# Side-chain changes in a minibinder against a sulfatase-modifying factor enzyme domain-containing protein

Target sequence: MGLKKHMGQYFRPINLDKKEYVCPWEIGGVAKLWEWCANCYAGIFPFLMRKSNESGGGDIHKDYATAGRWAEDRIALVGDYDESNLWNIAENEYEDISEQLVKDYNDFIGDDGLKLTYKQK

Starting binder, 68 residues: MKLTPKEKLLKLLDAGDDDMQELFEKYELEITKDGFIIPKDIDADEQVRIFMVNMALMAYLQAEEEEE

Folding the sequences together gives this model.
């Protein structure tokens, strides 16, 4: 019996310290690795991991619940075939922050073409 | 002659940011095609750079292997 050929893993970002995740399909994206790399919704990562310092806070001038929320935490990009099973653990036990992220990110982003589209699962 | 996945990654790291290879070694990050975890308490600027670079390199390796 040969091994099954896979089309590719799906990937989902999670925060292991705060026990949160973002669902790519709920922010209007798709979940394969190359799709994360090729599409604008990967902009959520610099948004989630932003942290101000003495040199300034960049160009985010409003307090958003999700801006910088993941900074300096243990952040993972987990695959649904991973041996760790973190994909399923997060789906069952972690908080899905996709809706709040879409709201915060879209309020920050000035270009309608870069805005996310929230899709309830 | 094909390069191994590790050799391809080393070439990409050499072409990238000057300190990226040092960061991967410093935090003992393994470059694979599977999911990854970024350790706690990495400076946020380094954190996002490492996260994005790791994701891109994984995607590059998957694409290179599929093309033969």
């Amino acid at each position: 019996m040969g091994l099954k050929k896979h089309m590719g893993q799906y990937f989902r970002p999670i925060n292991l310290d705060k026990k949160e995740y973002v669902c790519p399909w709920e922010i209007g994206g798709v979940a394969k690795l190359w799709e994360w790399c090729a599409n604008c919704y990967a902009g959520i990562f610099p948004f989630l991991m932003r942290k101000s310092n003495e040199s300034g806070g960049g160009d985010i001038h409003k307090d958003y619940a999700t801006a910088g929320r993941w900074a300096e935490d243990r952040i993972a990009l987990v695959g649904d075939y991973d041996e760790s099973n973190l994909w399923n653990i997060a789906e069952n036990e972690y908080e899905d922050i996709s809706e709040q992220l879409v709201k915060d990110y879209n309020d920050f982003i000035g270009d309608d073409g870069l805005k996310l589209t929230y899709k309830q699962k | 002659m094909k390069l191994t996945p590790k050799e391809k990654l080393l070439k990409l790291l050499d072409a990238g940011d000057d300190d990226m290879q040092e960061l991967f070694e410093k935090y003992e990050l393994e470059i694979t095609k599977d999911g990854f975890i970024i350790p706690k308490d990495i400076d946020a600027d380094e954190q996002v750079r490492i996260f994005m670079v790791n994701m891109a390199l994984m995607a590059y390796l998957q694409a290179e292997e599929e093309e033969e």

The target is a sulfatase-modifying factor enzyme domain-containing protein, or possibly one domain of it. Its site combines a strand running from Ile75 to Gly79, a nonpolar helical surface that includes Leu33, Cys37, Phe45 and Met49, and loops bearing the acidic Asp17, Glu72, Asp73 and Asp82. The binder pairs its own strand, residues 35 to 38, with the target strand and lays its third helix across the nonpolar surface.

All structures and outcomes here are computed predictions, and no binding has been measured. Each step changes the baseline, the best design up to that point, and only improvements are carried forward.

## Step 1. V48L and A59M

Predicted affinity after V48L and A59M stands above that of the starting design. Both positions lie in the binder's third helix. Leu48 keeps valine's contacts with target Pro46 and Met49 and also reaches Phe45. Where alanine meets only target Leu33, Met59 adds Trp34 and Cys37. The longer side chains probably bury more nonpolar surface, though their contributions cannot be separated. This design becomes the baseline.

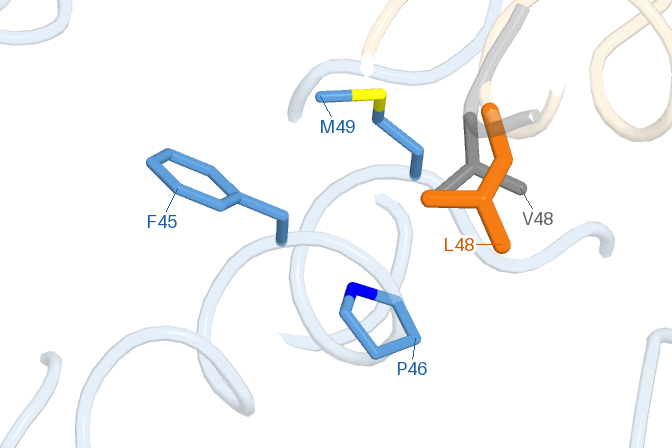
V48L beside target Phe45, Pro46 and Met49, with the old side chain gray, the new one orange and the target residues blue. The close-ups each come from a single predicted structure, whose polar contacts are dashed; the text counts only contacts that most of the models share.

## Step 2. D34P and F36E

With D34P and F36E, the modelled interface is likely far worse than the baseline's. Binder Asp34 and Phe36 form backbone hydrogen bonds with target Gly79 and Leu77, respectively, but the variant cannot be placed reliably. Proline lacks a backbone NH, and glutamate replaces a ring resting on target Leu77 with a charge, so either could disturb the strand pairing.

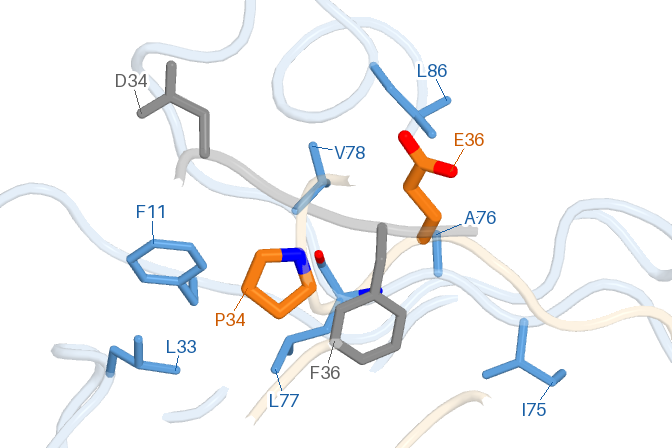
D34P and F36E laid onto the baseline pose, near target Phe11, Leu77 and Val78.

## Step 3. D34S and F51Y

Following D34S and F51Y, the target is expected to be bound far more weakly than by the baseline. No dependable binding arrangement emerges. In the baseline, Phe51 of the binder's third helix sits among target Phe45, Met49, Ile75 and Leu77, where tyrosine's hydroxyl may lack room or a polar partner. Serine may also forfeit the hydrogen bond from Asp34 to target Gln9.

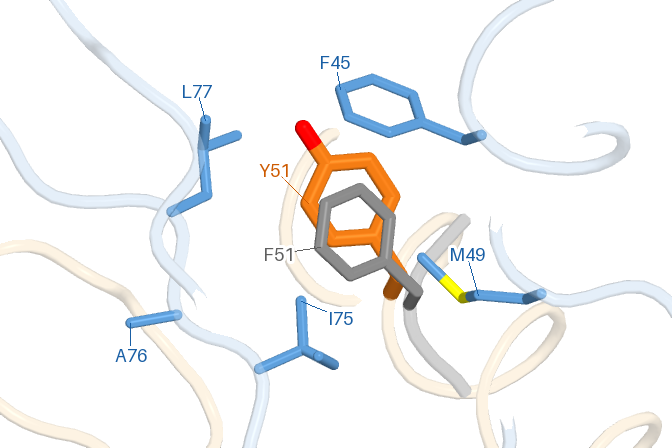
F51Y overlaid on the baseline pose among target Phe45, Met49, Ile75 and Leu77.

## Step 4. G35S, I42V and A56P

G35S, I42V and A56P are predicted to make the binder more potent than the baseline at binding the target. In the binder strand, Gly35 only grazes the site, whereas Ser35 rests against target Val78 and Asp82 and hydrogen-bonds to the latter. Binder Val42, like isoleucine, just brushes target Glu72, and Pro56 makes a faint new contact with target Cys37.

Meanwhile, binder Met55 loses target Trp36 and Cys37, and binder Met58 loses target Leu77. The serine bond is a plausible source of the gain, but it is not tested alone. All three changes enter the baseline.

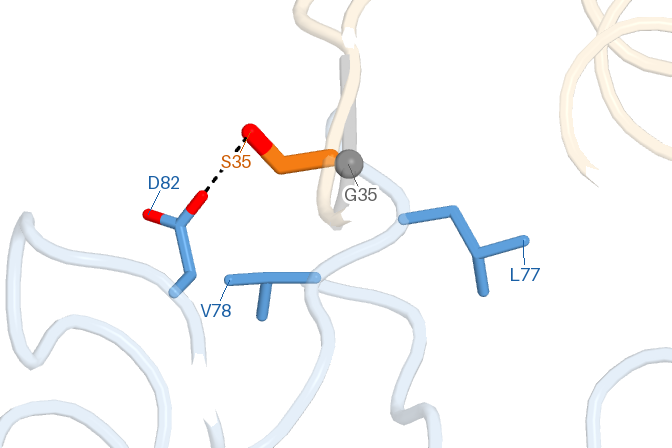
G35S with target Leu77, Val78 and Asp82.

## Step 5. K40E and F51Y

Computed affinity after K40E and F51Y falls far below the baseline's. The variant's position on the target is uncertain. Binder Lys40, in the loop after the strand, forms salt bridges with target Asp17 and Asp73, which would probably repel glutamate. Tyr51 again brings a hydroxyl to nonpolar surroundings, so either change could be responsible.

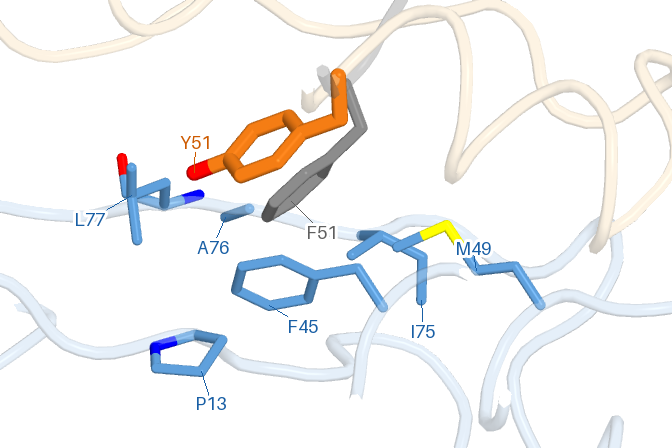
F51Y superposed on the baseline pose, with target Pro13, Phe45, Met49 and Leu77.

## Step 6. I37L, I38P and V42I

The interface predicted for I37L, I38P and V42I is likely much poorer than the baseline's. Binder Ile37 lies against target Leu16 and Ala76, binder Ile38 pairs its backbone with target Ile75, and position 42 is peripheral. The variant has no trustworthy placement. Proline, unable to donate a backbone hydrogen bond within the strand, is the likeliest cause, although the other changes may contribute.

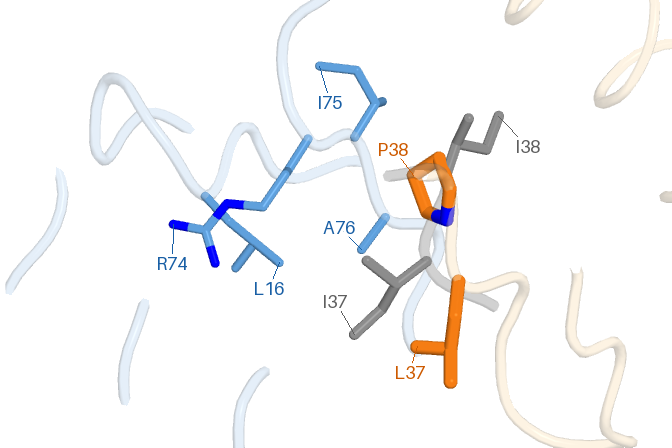
I37L and I38P laid onto the baseline pose, beside target Leu16, Ile75 and Ala76.

## Step 7. K33L and F51I

Following K33L and F51I, the target is predicted to be held far less tightly than by the baseline. Binder Ile51 retains target Phe45 and Met49 but no longer reaches Ile75 or Leu77. In the loop before the binder strand, Leu33 meets target His6, where lysine only skims Gln9 and Phe11. This and new contacts from binder Asp34 apparently cannot replace a ring that spans the target's helix and strand.

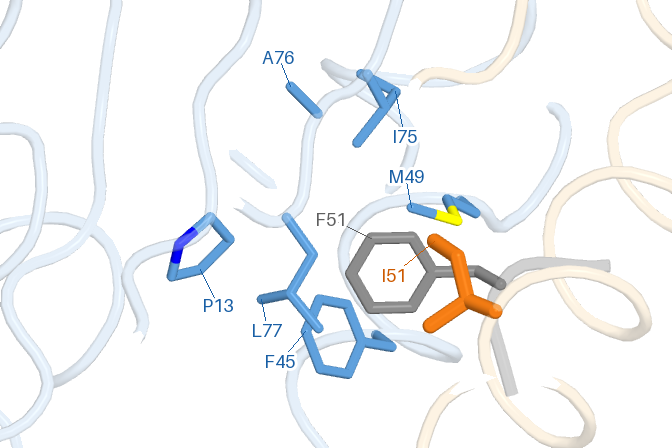
F51I among target Phe45, Met49, Ile75 and Leu77.

## Step 8. S35A, I37V and F51Y

S35A, I37V and F51Y are expected to leave the binder far less potent at binding than the baseline. The modelled complex is unreliable. Alanine lacks the hydroxyl that Ser35 offers target Asp82, and valine shortens the side chain facing target Leu16 and Ala76. F51Y has now fared badly with three different sets of changes, which implicates tyrosine without isolating it.

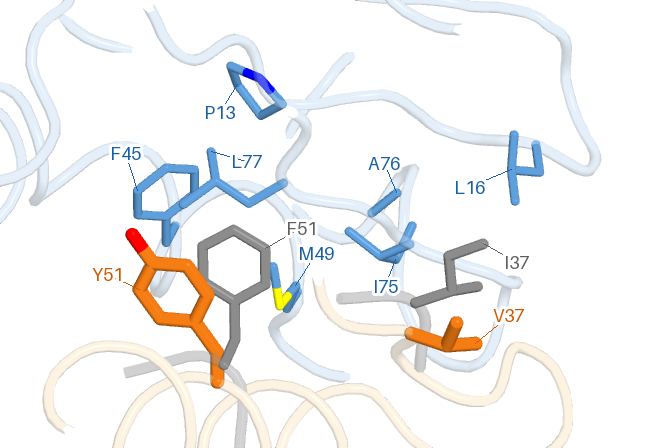
F51Y and I37V overlaid on the baseline pose, with target Leu16, Phe45, Ala76 and Leu77.

## Step 9. I37R, D41P and Q47L

Predicted affinity after I37R, D41P and Q47L stands far below the baseline's. Gln47, in the binder's third helix, hydrogen-bonds to the backbone of target Trp70, Glu72 and Asp73, whereas leucine offers only nonpolar contact with Met49 and Ile75. Binder Pro41 touches target Arg74 but gives up the backbone bond to Glu72. Binder Arg37 trades target Leu16 for a salt bridge with Asp82 and a hydrogen bond to Ser84. The lost loop bonds probably outweigh these gains.

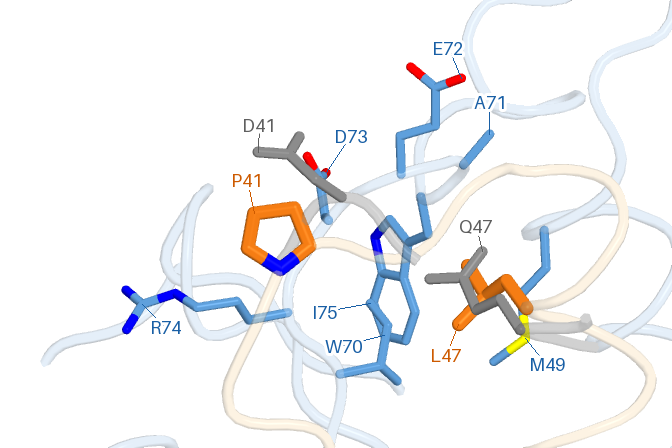
Q47L and D41P along target residues Trp70 to Ile75.

## Step 10. D43N and M55F

For D43N and M55F, the computed interface is likely worse than the baseline's. Asn43 removes a negative charge from the binder loop near target Glu72. In the third helix, Phe55 keeps methionine's contacts with target Phe45 and Leu77 and adds Leu33, Trp36 and Cys37. Both changes look favorable, so the contacts do not explain the decline.

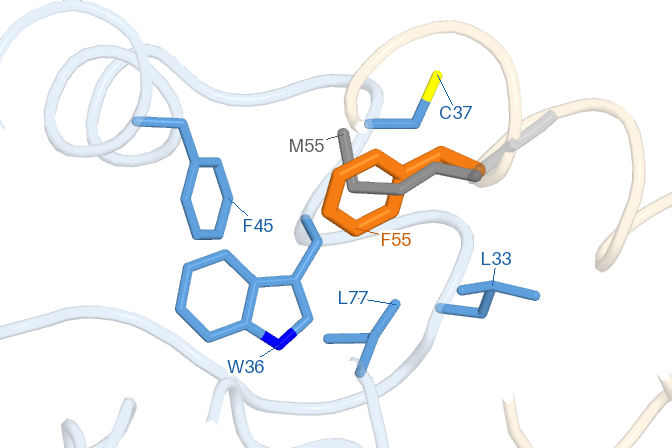
M55F with target Leu33, Trp36, Cys37, Phe45 and Leu77.

## Step 11. V42M and Q62K

Following V42M and Q62K, the target is expected to be bound much less well than by the baseline. Binder Met42, like valine, hardly meets target Glu72. Late in the third helix, Gln62 lightly touches target Gln9, Phe11 and Leu33, while lysine finds no lasting partner. These small differences do not account for so large a loss.

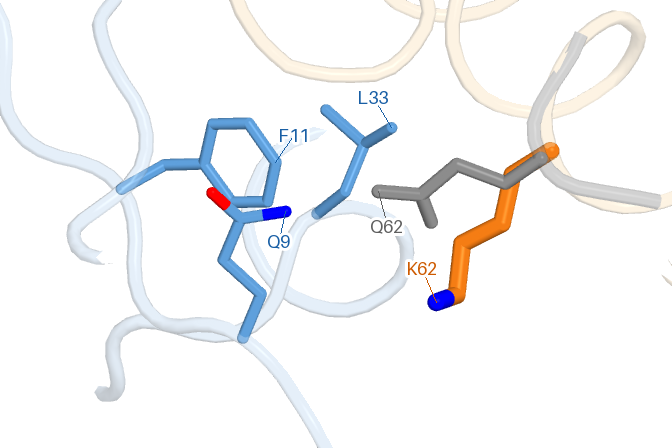
Q62K near target Gln9, Phe11 and Leu33.

## Step 12. I38L and D41N

I38L and D41N are predicted to leave the binder about as potent at binding as the baseline. Both positions keep their backbone hydrogen bonds, to target Ile75 and Glu72 respectively, and Leu38 also leans on that isoleucine. They appear to act mainly through the backbone, which these conservative changes preserve. The baseline remains the design from step 4.

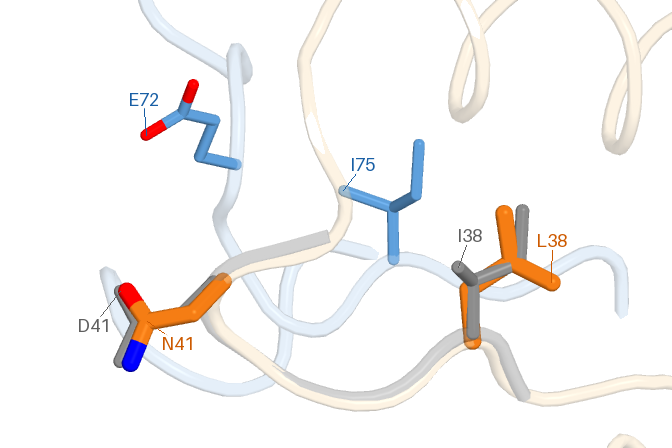
I38L and D41N beside target Ile75 and Glu72.

## Step 13. K40Y and Q47R

Modelled affinity after K40Y and Q47R lies far below the baseline's. Binder Tyr40 stays against target Arg74 but loses lysine's salt bridges to Asp17 and Asp73. Binder Arg47 bonds to the target backbone at Ala71 and Asp73, without glutamine's links to Trp70 and Glu72. Binder Asp41 and Ala44 also lose their backbone bonds to target Glu72, suggesting a wider loosening around this loop.

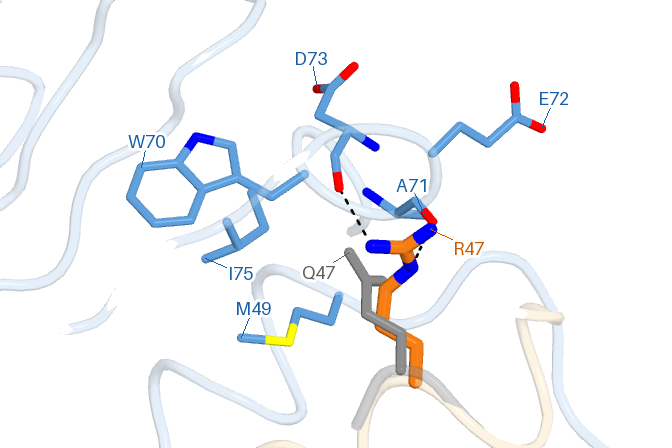
Q47R with target Met49, Trp70, Ala71, Glu72 and Asp73.

## Step 14. D34T, F36L and A44T

With D34T, F36L and A44T, the predicted interface is likely poorer than the baseline's. Binder Thr34 keeps the backbone bond to target Gly79 and exchanges a hydrogen bond to Gln9 for one to Asp82, while binder Ser35 loses its own bond to that aspartate. Binder Leu36 still pairs with the backbone of target Leu77 but lacks the ring's packing. Binder Thr44 touches target Ala71 and Glu72 without alanine's backbone bond to Glu72. Any of these losses could matter.

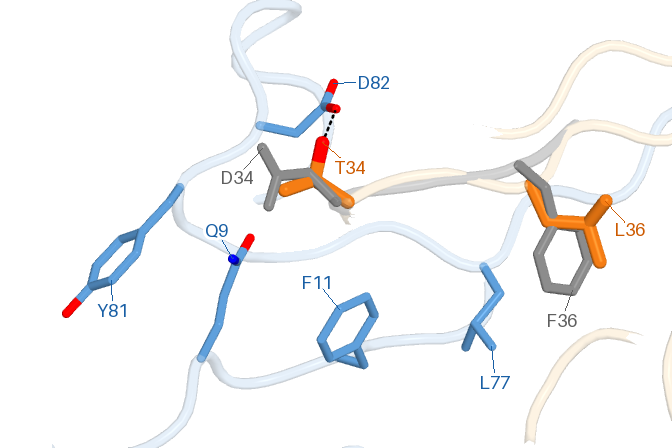
D34T and F36L near target Gln9, Phe11, Leu77 and Asp82.

## Step 15. T32S and F36L

Following T32S and F36L, the target is predicted to be bound more weakly than by the baseline. Binder loop position 32 scarcely reaches target Asp82 with either side chain. Leu36 again loses side-chain contact with target Leu77, and neighboring Ile37 slips from target Leu16 and Ala76. Two declines sharing F36L suggest that the ring helps seat the binder strand.

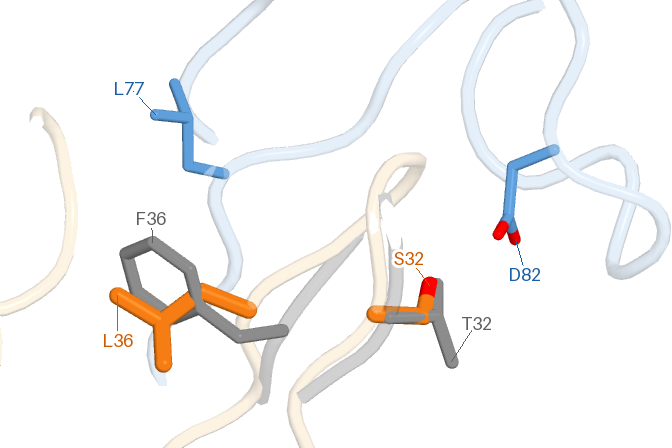
F36L and T32S with target Leu77 and Asp82.

## Step 16. A44F, M55Q and Q62S

A44F, M55Q and Q62S are expected to make a far weaker binder than the baseline. All lie in the third helix, and the variant cannot be positioned with confidence. Glutamine puts a polar amide where Met55 meets target Phe45 and Leu77, and phenylalanine may crowd the spot where Ala44 bonds to target Glu72. Binder Gln62 has little contact to lose, though its role remains open.

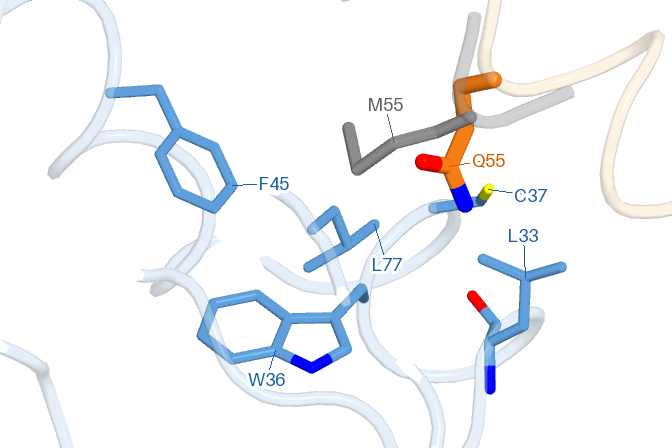
M55Q superposed on the baseline pose, near target Trp36, Cys37, Phe45 and Leu77.

## Step 17. L48D and F51D

Computed affinity after L48D and F51D stands far below the baseline's. Binder Leu48 covers target Phe45 and Pro46, next to the patch occupied by binder Phe51. No credible complex is obtained with the aspartates, probably because they remove nonpolar packing and their charges are costly to bury.

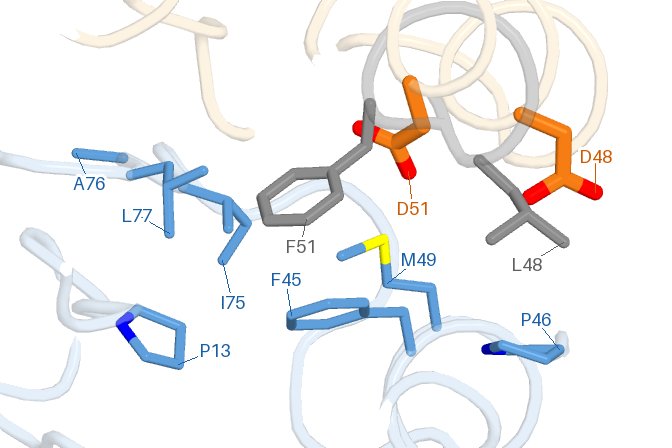
L48D and F51D laid onto the baseline pose, among target Phe45, Pro46, Met49 and Ile75.

## Step 18. K33M and V42F

The interface modelled for K33M and V42F is likely far worse than the baseline's. Both binder loop positions are marginal, with Lys33 skimming target Gln9 and Phe11 and Val42 grazing target Glu72, yet the variant finds no well-defined placement. The contacts offer no explanation, although a bulky ring might distort the binder's loop.

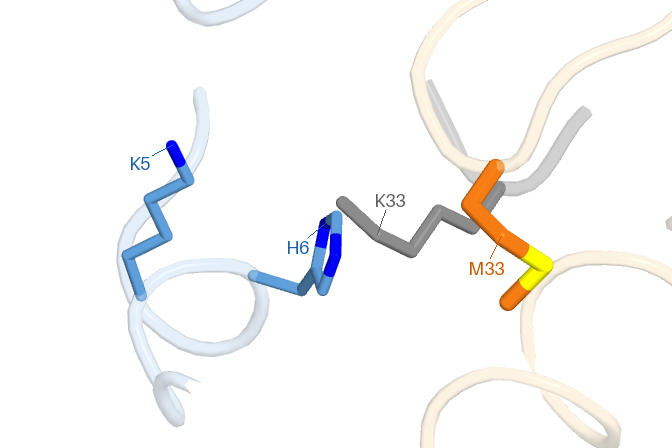
K33M near target Lys5 and His6.

## Step 19. D41E, D43Q and Q62Y

Following D41E, D43Q and Q62Y, the target is expected to be bound far less tightly than by the baseline. Glutamate could in principle keep the backbone bond from binder Asp41 to target Glu72, Gln43 removes a like charge near that residue, and binder Gln62 makes only glancing contact. The variant's placement is too uncertain to reveal new contacts, leaving the cause unresolved.

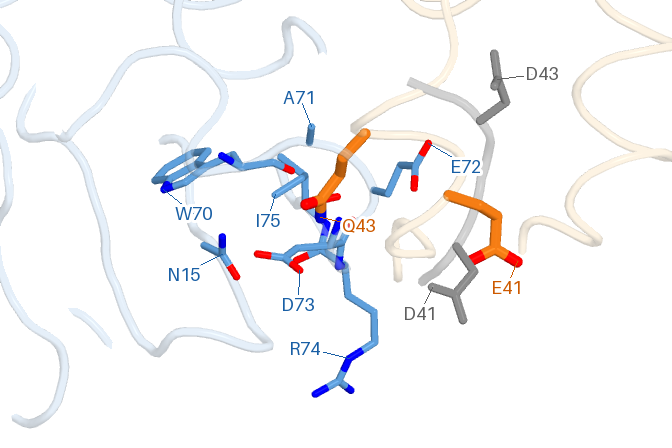
D41E and D43Q overlaid on the baseline pose, beside target residues Trp70 to Ile75.

## The resulting design

The best design is that of step 4, carrying G35S, I42V, V48L, A56P and A59M. It is predicted to bind far better than the starting design, and its interface is modelled with confidence.

Final binder sequence: MKLTPKEKLLKLLDAGDDDMQELFEKYELEITKDSFIIPKDVDADEQLRIFMVNMPLMMYLQAEEEEE

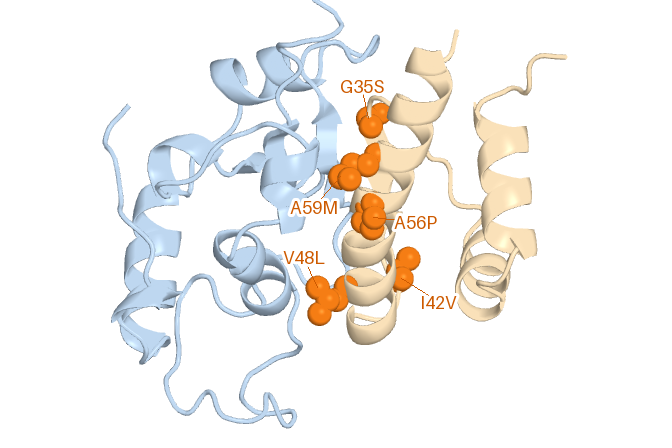
The whole final complex, with the target pale blue, the binder pale orange and side chains that differ from the start as orange spheres.

## What the target wants from a binder

The predictions favor a nonpolar face on the binder's third helix, made of Leu48, Phe51, Met52, Met55, Met58 and Met59. Phenylalanine at 51 bridges the target's helix and strand, while leucine at 48 and methionine at 59 extend the coverage. Tyrosine, isoleucine or aspartate at 51, aspartate at 48, and phenylalanine or glutamine at 55 occur only in poorer designs.

Along the binder strand and its flanks, they favor intact backbone hydrogen bonds at 34, 36, 38, 41 and 44, a small hydrogen-bonding side chain at 35, an aromatic ring at 36 and isoleucine at 37. Conservative changes at 38 and 41 are tolerated. Proline appears best avoided at 34, 38 and 41, although it is accepted at 56.

Facing the target's acidic loops, they favor a positive charge at binder position 40 and glutamine at 47 to bond with the target backbone. Because every step combines changes, these preferences are inferences. Across the site, the predictions favor preserving these polar links and the nonpolar face over adding contacts at their expense.